Editing a minibinder against a Streptomyces DUF4352 domain-containing protein

The target is a DUF4352 domain-containing protein from Streptomyces.

Target sequence: MFGLDDTVTYRNEVAVSLSKFTRGRSSSTAAPENTPYLKFTVRVENGGTSTVDTTALSVNCAYGEDGKEGELVIDSERGLKGSPSTRLLAGRSLAVTWACAVPESEKTVQIEVSPDFETETAIFTGDVK

Starting binder: RNYFKYEAYLISNGIKYLAELLISERRRRLFVKLFKYDGEYKLIFEKLYEYEGLTREEVLEFGIEKIAEHFNMDPEIEELKEVPN

Predicted starting complex, target first:
Amino acid sequence: MFGLDDTVTYRNEVAVSLSKFTRGRSSSTAAPENTPYLKFTVRVENGGTSTVDTTALSVNCAYGEDGKEGELVIDSERGLKGSPSTRLLAGRSLAVTWACAVPESEKTVQIEVSPDFETETAIFTGDVK
Amino acid sequence: RNYFKYEAYLISNGIKYLAELLISERRRRLFVKLFKYDGEYKLIFEKLYEYEGLTREEVLEFGIEKIAEHFNMDPEIEELKEVPN
Repeated sequence: MFGLDDTVTYRNEVAVSLSKFTRGRSSSTAAPENTPYLKFTVRVENGGTSTVDTTALSVNCAYGEDGKEGELVIDSERGLKGSPSTRLLAGRSLAVTWACAVPESEKTVQIEVSPDFETETAIFTGDVK
Repeated sequence: RNYFKYEAYLISNGIKYLAELLISERRRRLFVKLFKYDGEYKLIFEKLYEYEGLTREEVLEFGIEKIAEHFNMDPEIEELKEVPN
């Protein structure tokens, strides 16, 4: 639906964007361990008048022609922790670092972001290096 | 409140887990977090699902089934309770 460098703005003036795509490999203590990943920043800007409950922010990843699931990589040694622990007040922004298991050879990704539990999913797709 | 939160304490092969399950009946969404006990509960899995035509009890079962499929396990539910959110 949207490109990886697009910003999705909802009617309530919440905006979601992705940036800073890089690759890595998870540590031996990660879930999943020793796994190639794609890392990126999810930015949520609350241009609206109500608090957004970003503690329920979600990201689902898929890769390749078959849309294989790229599971969340949780790796405390690399600062990869999943959903944020804070809510987002009106007029504020947050950025969370997310990583999905993606083989090093796979370049086409689909990243689905919901800024909170009640907001429609924004679908980003494209190629990463 | 627009959604419900449940905690399911699970055991599989002697290992303790905690599943947090958030259910929105309006959006027909289930948000699953799974923690594994290793001296403390540590997050190992998190995923948003969409569902159709399920009662709340069936959504809870669906969530446990998704965990079981993802980890190839057969968890036993020790406790399932609704919690404040």

Nothing here is measured: every structure and every effect on binding comes from a computational prediction.

1. For this binder, I23M/E46D is predicted to hinder binding, so we keep the starting design as the parent sequence. Binder position 23 only grazes the target's Phe117 either way. Glu46, on the binder's fourth strand, lies against target Leu72 and hydrogen-bonds to Ser83 and its backbone. The shorter aspartate keeps Leu72 but loses those bonds, and binder Lys33 also lets go of Ser83. Lost reach is a plausible cause, though the edits come together.

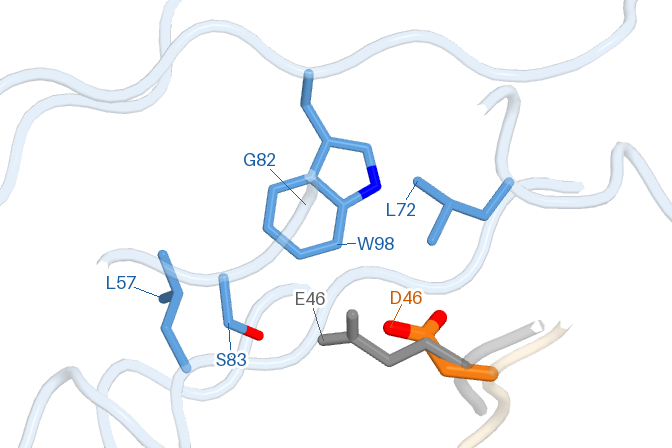
E46D, with the old side chain in gray, the new one in orange, and target residues including Leu72 and Ser83 in blue. Only one of the repeated predictions is pictured each time, with dashes for its possible hydrogen bonds; only those that persist from model to model count as bonds in the text.

2. The predicted consequence of E46Y is weakened binding. Tyrosine packs against the target's Leu72, Ser83 and Trp98 and hydrogen-bonds to the backbone of Leu57, but gives up glutamate's bonds to Ser83. Extra surface apparently cannot replace a well-placed carboxylate.

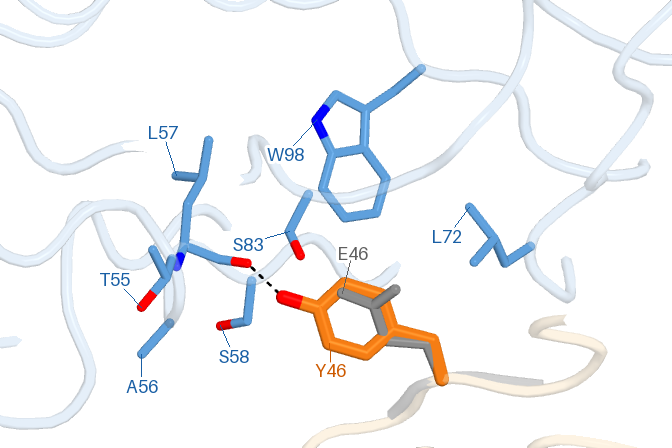
E46Y with target Leu57, Leu72, Ser83 and Trp98.

3. If E50H is made, the binder is expected to bind the target about equally well. Glu50, further along the fourth strand, only brushes target Thr121, and histidine finds no lasting partner. Binder Tyr3 picks up contact with target Glu118, but with no clear gain, the parent sequence stands.

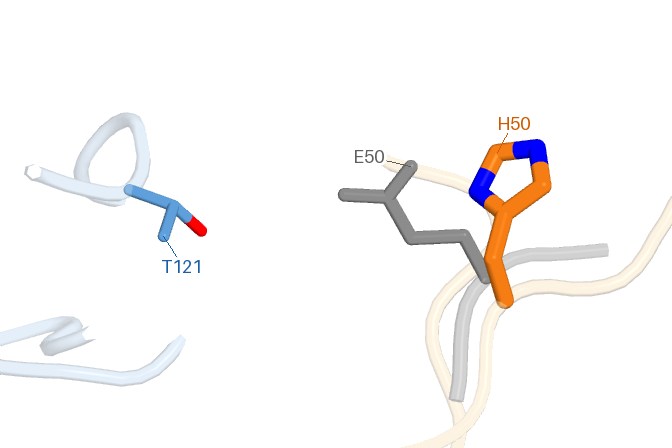
E50H beside target Thr121.

4. K47F hinders binding in the prediction. Lys47, also on the fourth strand, forms a salt bridge with target Glu69, whereas the uncharged phenylalanine settles against nothing. Elsewhere, binder Tyr3, Lys33 and Leu48 lose their contacts with target Asp53, Ser83 and Ser58, respectively. The charge pair may help hold the wider interface in place.

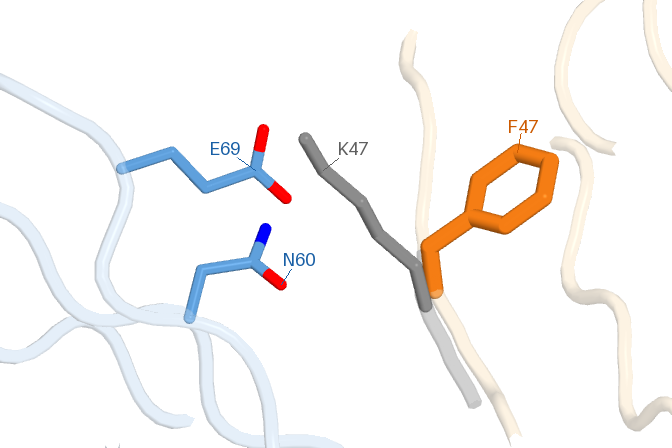
K47F with target Asn60 and Glu69.

5. H70K comes out binding-neutral in the model. His70, in the binder's first helix, rests against target Glu71 and hydrogen-bonds to it, and lysine makes a salt bridge instead. Either polar partner seems to satisfy this acid, and we keep histidine.

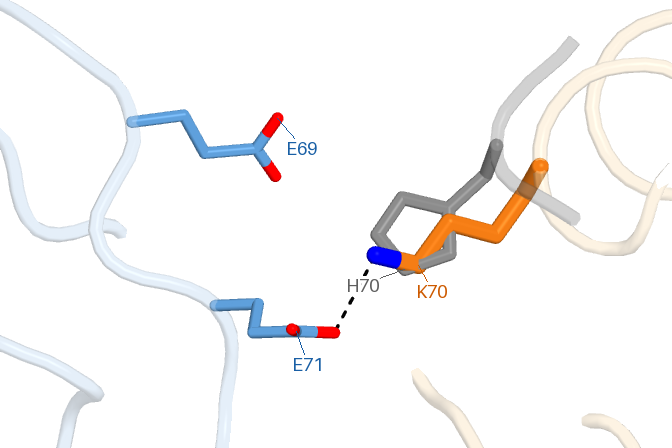
H70K with target Glu69 and Glu71.

6. If we make L43K, the binder is predicted to bind better. Leu43, on the fourth strand, offers only hydrophobic contact with target Ile74. Lysine keeps that contact and adds hydrogen bonds to target Ser83 and the backbone of Lys81, while binder Glu46 now also packs against Ser83. Lysine probably fits because it has both a greasy stem for the isoleucine and a polar tip for the loop beyond. This candidate becomes the parent sequence.

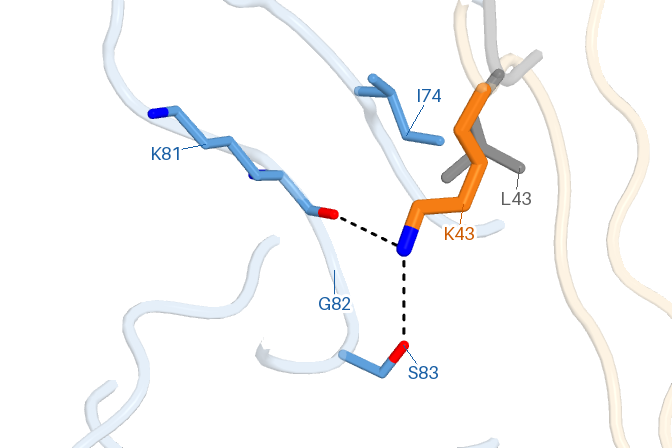
L43K with target Ile74, Lys81, Gly82 and Ser83.

7. For R1S/F35Y, the model predicts essentially unchanged binding. Neither the binder's first residue nor position 35, on its third strand, holds a steady contact with the target before or after. That fits the neutral result, and we carry neither edit forward from this candidate.

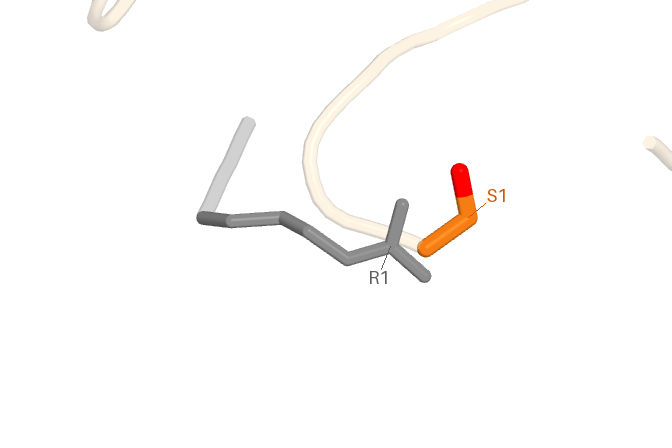
R1S, with the old binder laid onto the new pose and no target residue near enough to draw.

8. The computed consequence of R1S/S24G is strengthened binding. Binder Ser1 just brushes target Glu118. Ser24, on the second strand, touches target Phe117 and hydrogen-bonds to Glu118; glycine drops the bond and only grazes the ring. Meanwhile, binder Arg26 gains a hydrogen bond to the backbone of Glu118. Perhaps removing a side chain lets the neighboring binder loop settle better. The previous candidate makes R1S the less likely cause, but S24G is not tested alone. Both edits enter the parent sequence.

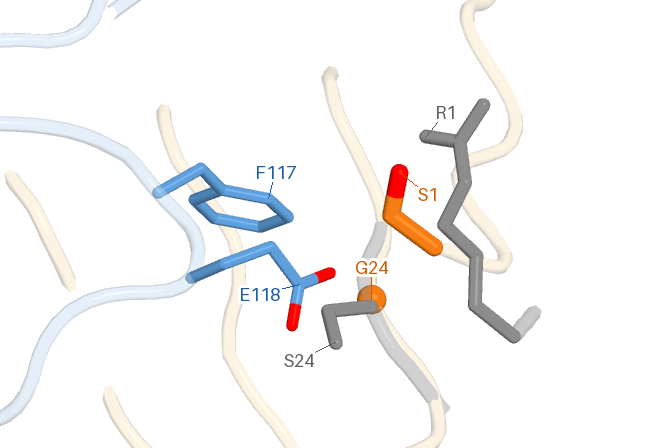
S24G and R1S with target Phe117 and Glu118.

9. With N2S/L48F, we expect the binder to bind worse. Near the binder's amino terminus, Ser2 hydrogen-bonds to target Glu118, which Asn2 only skims. On the fourth strand, Phe48 lies against target Ser58 and Phe117, just as leucine does. The loss appears elsewhere: binder Arg27 gives up its packing and salt bridge with target Glu120. We keep neither edit.

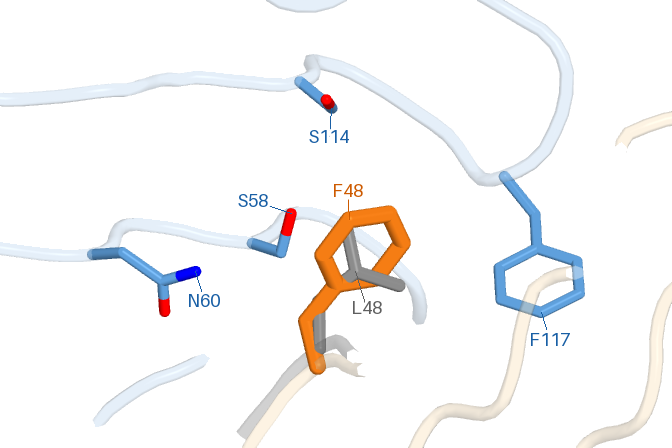
L48F with target Ser58, Asn60, Ser114 and Phe117.

10. L48F alone is also predicted to hinder binding, so this edit is enough to do harm. The ring keeps leucine's partners, and binder Asn2 gains contact with target Glu118. But binder Arg27 again loses target Glu120, and Arg26 loses its bond to the Glu118 backbone. One reading is that the bulkier side chain nudges the target's Phe117 loop out of alignment with these arginines.

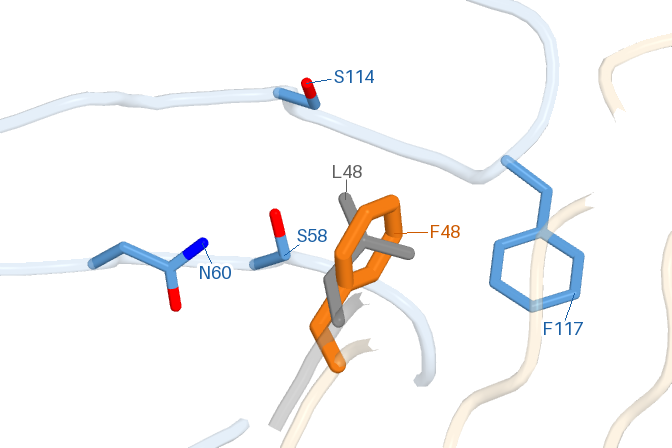
L48F as a single edit, with target Ser58, Asn60, Ser114 and Phe117.

11. The modelled consequence of N2S/E46A is greatly weakened binding. Binder Ser2 again bonds to target Glu118, and Lys47 gains packing with Glu69. Alanine, however, hardly reaches target Leu72 and abandons all of Glu46's contacts with Gly82 and Ser83. Binder Lys43 loses its bond to Ser83 too. Although this is a double edit, every replacement of Glu46 so far breaks its Ser83 bonds and fares worse, which points to the glutamate as an anchor.

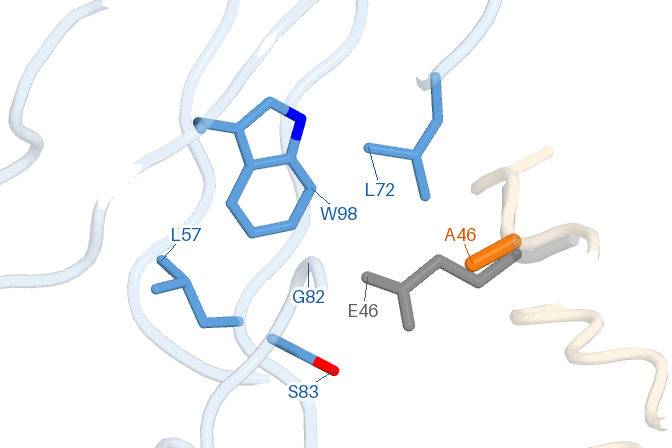
E46A with target Leu72, Gly82, Ser83 and Trp98.

12. If I44V/L48F is made, predicted binding is worse. Ile44, on the binder's fourth strand, sits against target Ala31, while the smaller valine only skims Ala31 and Ile74. Phe48 keeps leucine's contacts, and binder Arg26 and Arg27 suffer the same losses as with L48F alone. That edit could explain the whole result, so we learn little about valine.

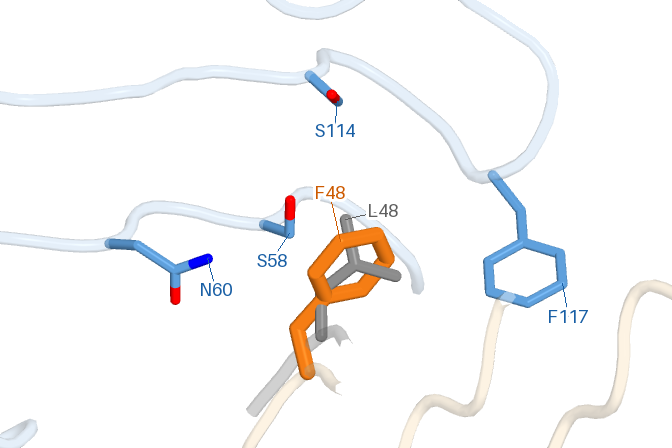
L48F in the I44V/L48F candidate, with target Ser58, Asn60, Ser114 and Phe117.

13. R29K/F31L helps binding in the prediction. Both positions lie on the binder's third strand and touch target Phe117 before and after. Arg29 hydrogen-bonds to target Ser114, Thr121 and the backbone of Phe117 and Thr119. Lysine keeps the Ser114 and Thr119 bonds and trades the others for the Asp116 backbone. Leu31 gives up phenylalanine's contact with target Ala56.

Around them, binder Asn2, Arg27 and Lys47 gain packing with target Glu118, Thr119 and Glu69, respectively. Arg27 loses its salt bridge to target Glu120, and binder Lys33 and Lys43 lose bonds to the Thr55 backbone and Ser83. Slimmer side chains may seat Phe117 more comfortably, but we cannot divide the credit. Both edits join the parent sequence.

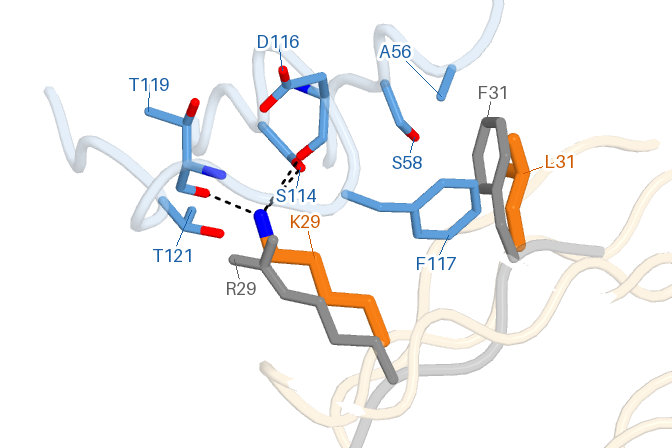
R29K and F31L with target Ala56, Ser114, Asp116, Phe117, Thr119 and Thr121.

14. For R27G/L31F, the predicted consequence is much weaker binding. Arg27, in the loop before the binder's third strand, lies along target Glu118, Thr119 and Glu120 and bonds to the Glu118 backbone. Glycine loses all of this. The restored Phe31 spreads across target Ala56, Ser58, Ser83 and Phe117, yet the extra contact does not rescue the candidate. Losing arginine beside an acidic loop is a plausible cause, although Phe31 may share the blame.

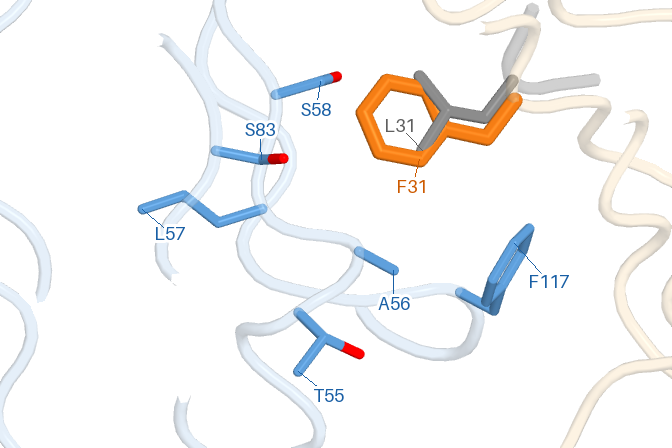
L31F with target Ala56, Ser58, Ser83 and Phe117.

15. If we make G24N/L31F, the binder is expected to bind far worse. Unlike glycine, binder Asn24 packs against target Phe117 and hydrogen-bonds to its backbone and to Glu118. Phe31 regains target Ala56. Binder Arg27 forms a salt bridge with Glu118 but leaves Thr119 and Glu120, and Asn2 slips off Glu118. The contacts do not readily explain so large a drop. Crowding around Phe117 is possible, with neither edit isolated.

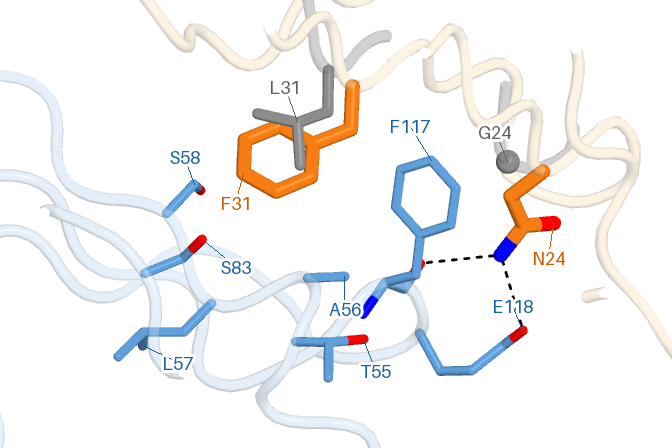
L31F and G24N with target Ala56, Phe117 and Glu118.

16. K29E is predicted to hinder binding severely. The model no longer places the binder reliably, so we have no new contacts to read. Lys29 donates hydrogen bonds to target Ser114 and the backbone of Asp116 and Thr119. Glutamate cannot do that, and it brings negative charge to a loop containing Asp116, Glu118 and Glu120. With arginine and lysine both accommodated here, the site appears to need a positive donor.

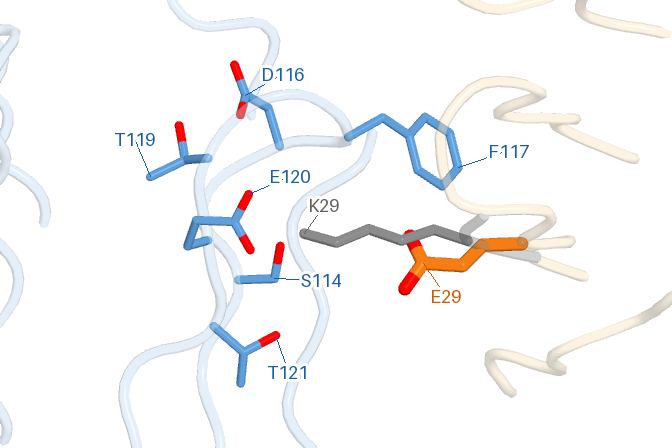
K29E with target Ser114, Asp116, Phe117, Thr119 and Glu120.

17. The computed consequence of L22K/R27L is greatly weakened binding, again without a trustworthy pose. Leu22, on the binder's second strand, rests against target Phe117, and lysine would put a charge beside that ring. Leucine at binder position 27 removes a charged hydrogen-bond donor from the target's Glu118 to Glu120 stretch. Either mismatch could be responsible, and we keep the parent sequence.

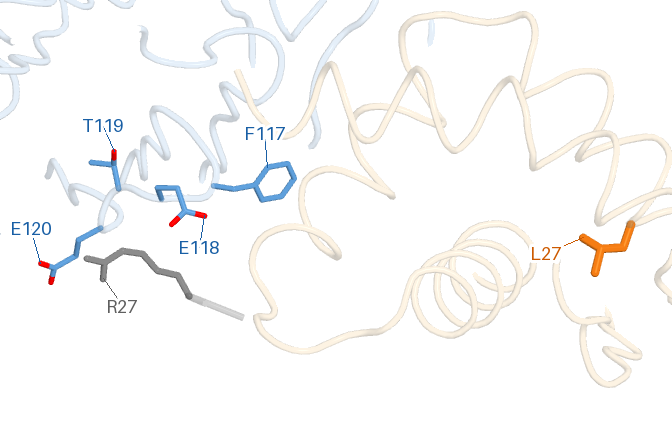
R27L, with the variant laid onto the earlier design's pose, beside target Phe117, Glu118, Thr119 and Glu120.

The best design overall is candidate 13, which carries R1S/S24G/R29K/F31L/L43K. It is predicted to bind far better than the starting binder, with a confidently modelled interface.

Final binder: SNYFKYEAYLISNGIKYLAELLIGERRRKLLVKLFKYDGEYKKIFEKLYEYEGLTREEVLEFGIEKIAEHFNMDPEIEELKEVPN

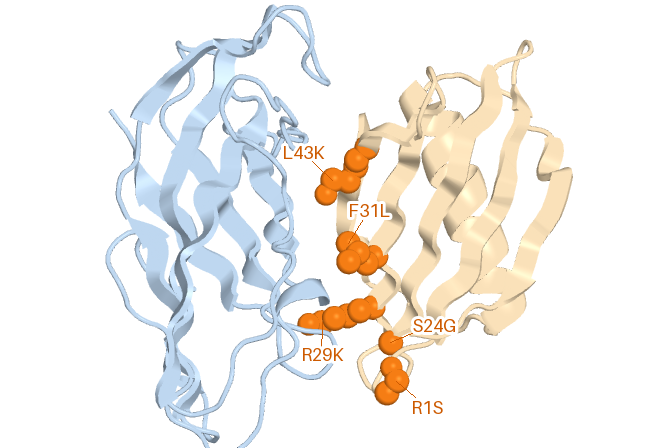
The final complex, with the target in pale blue, the binder in pale orange and the side chains that differ from the start as orange spheres.

So what does this target want? At its acidic loop, from Asp116 to Glu120, the predictions favor positive hydrogen-bond donors: the binder's Arg26, Arg27 and Lys29. Around the target's Phe117, they favor modest side chains, with binder Leu22 and Leu31 against the ring and Gly24 nearby, though these three are only tested in combination. Leucine is also preferred at binder position 48, which packs against target Ser58 and makes a backbone hydrogen bond with Asn60.

Along the rest of the binder's fourth strand, the predictions favor Lys43 spanning target Ile74 and the Lys81 backbone, Glu46 bonding to Ser83, and Lys47 pairing with Glu69. Binder position 70 accepts histidine or lysine opposite target Glu71, and positions 1, 35 and 50 appear tolerant of the edits tried.

The predictions argue against an acid at binder position 29, a phenylalanine at 47 or 48, and replacing Glu46 or Arg27. They also caution against adding bulk around the target's Phe117 just to gain contacts, since the best modelled binder has smaller side chains there than the one we start with.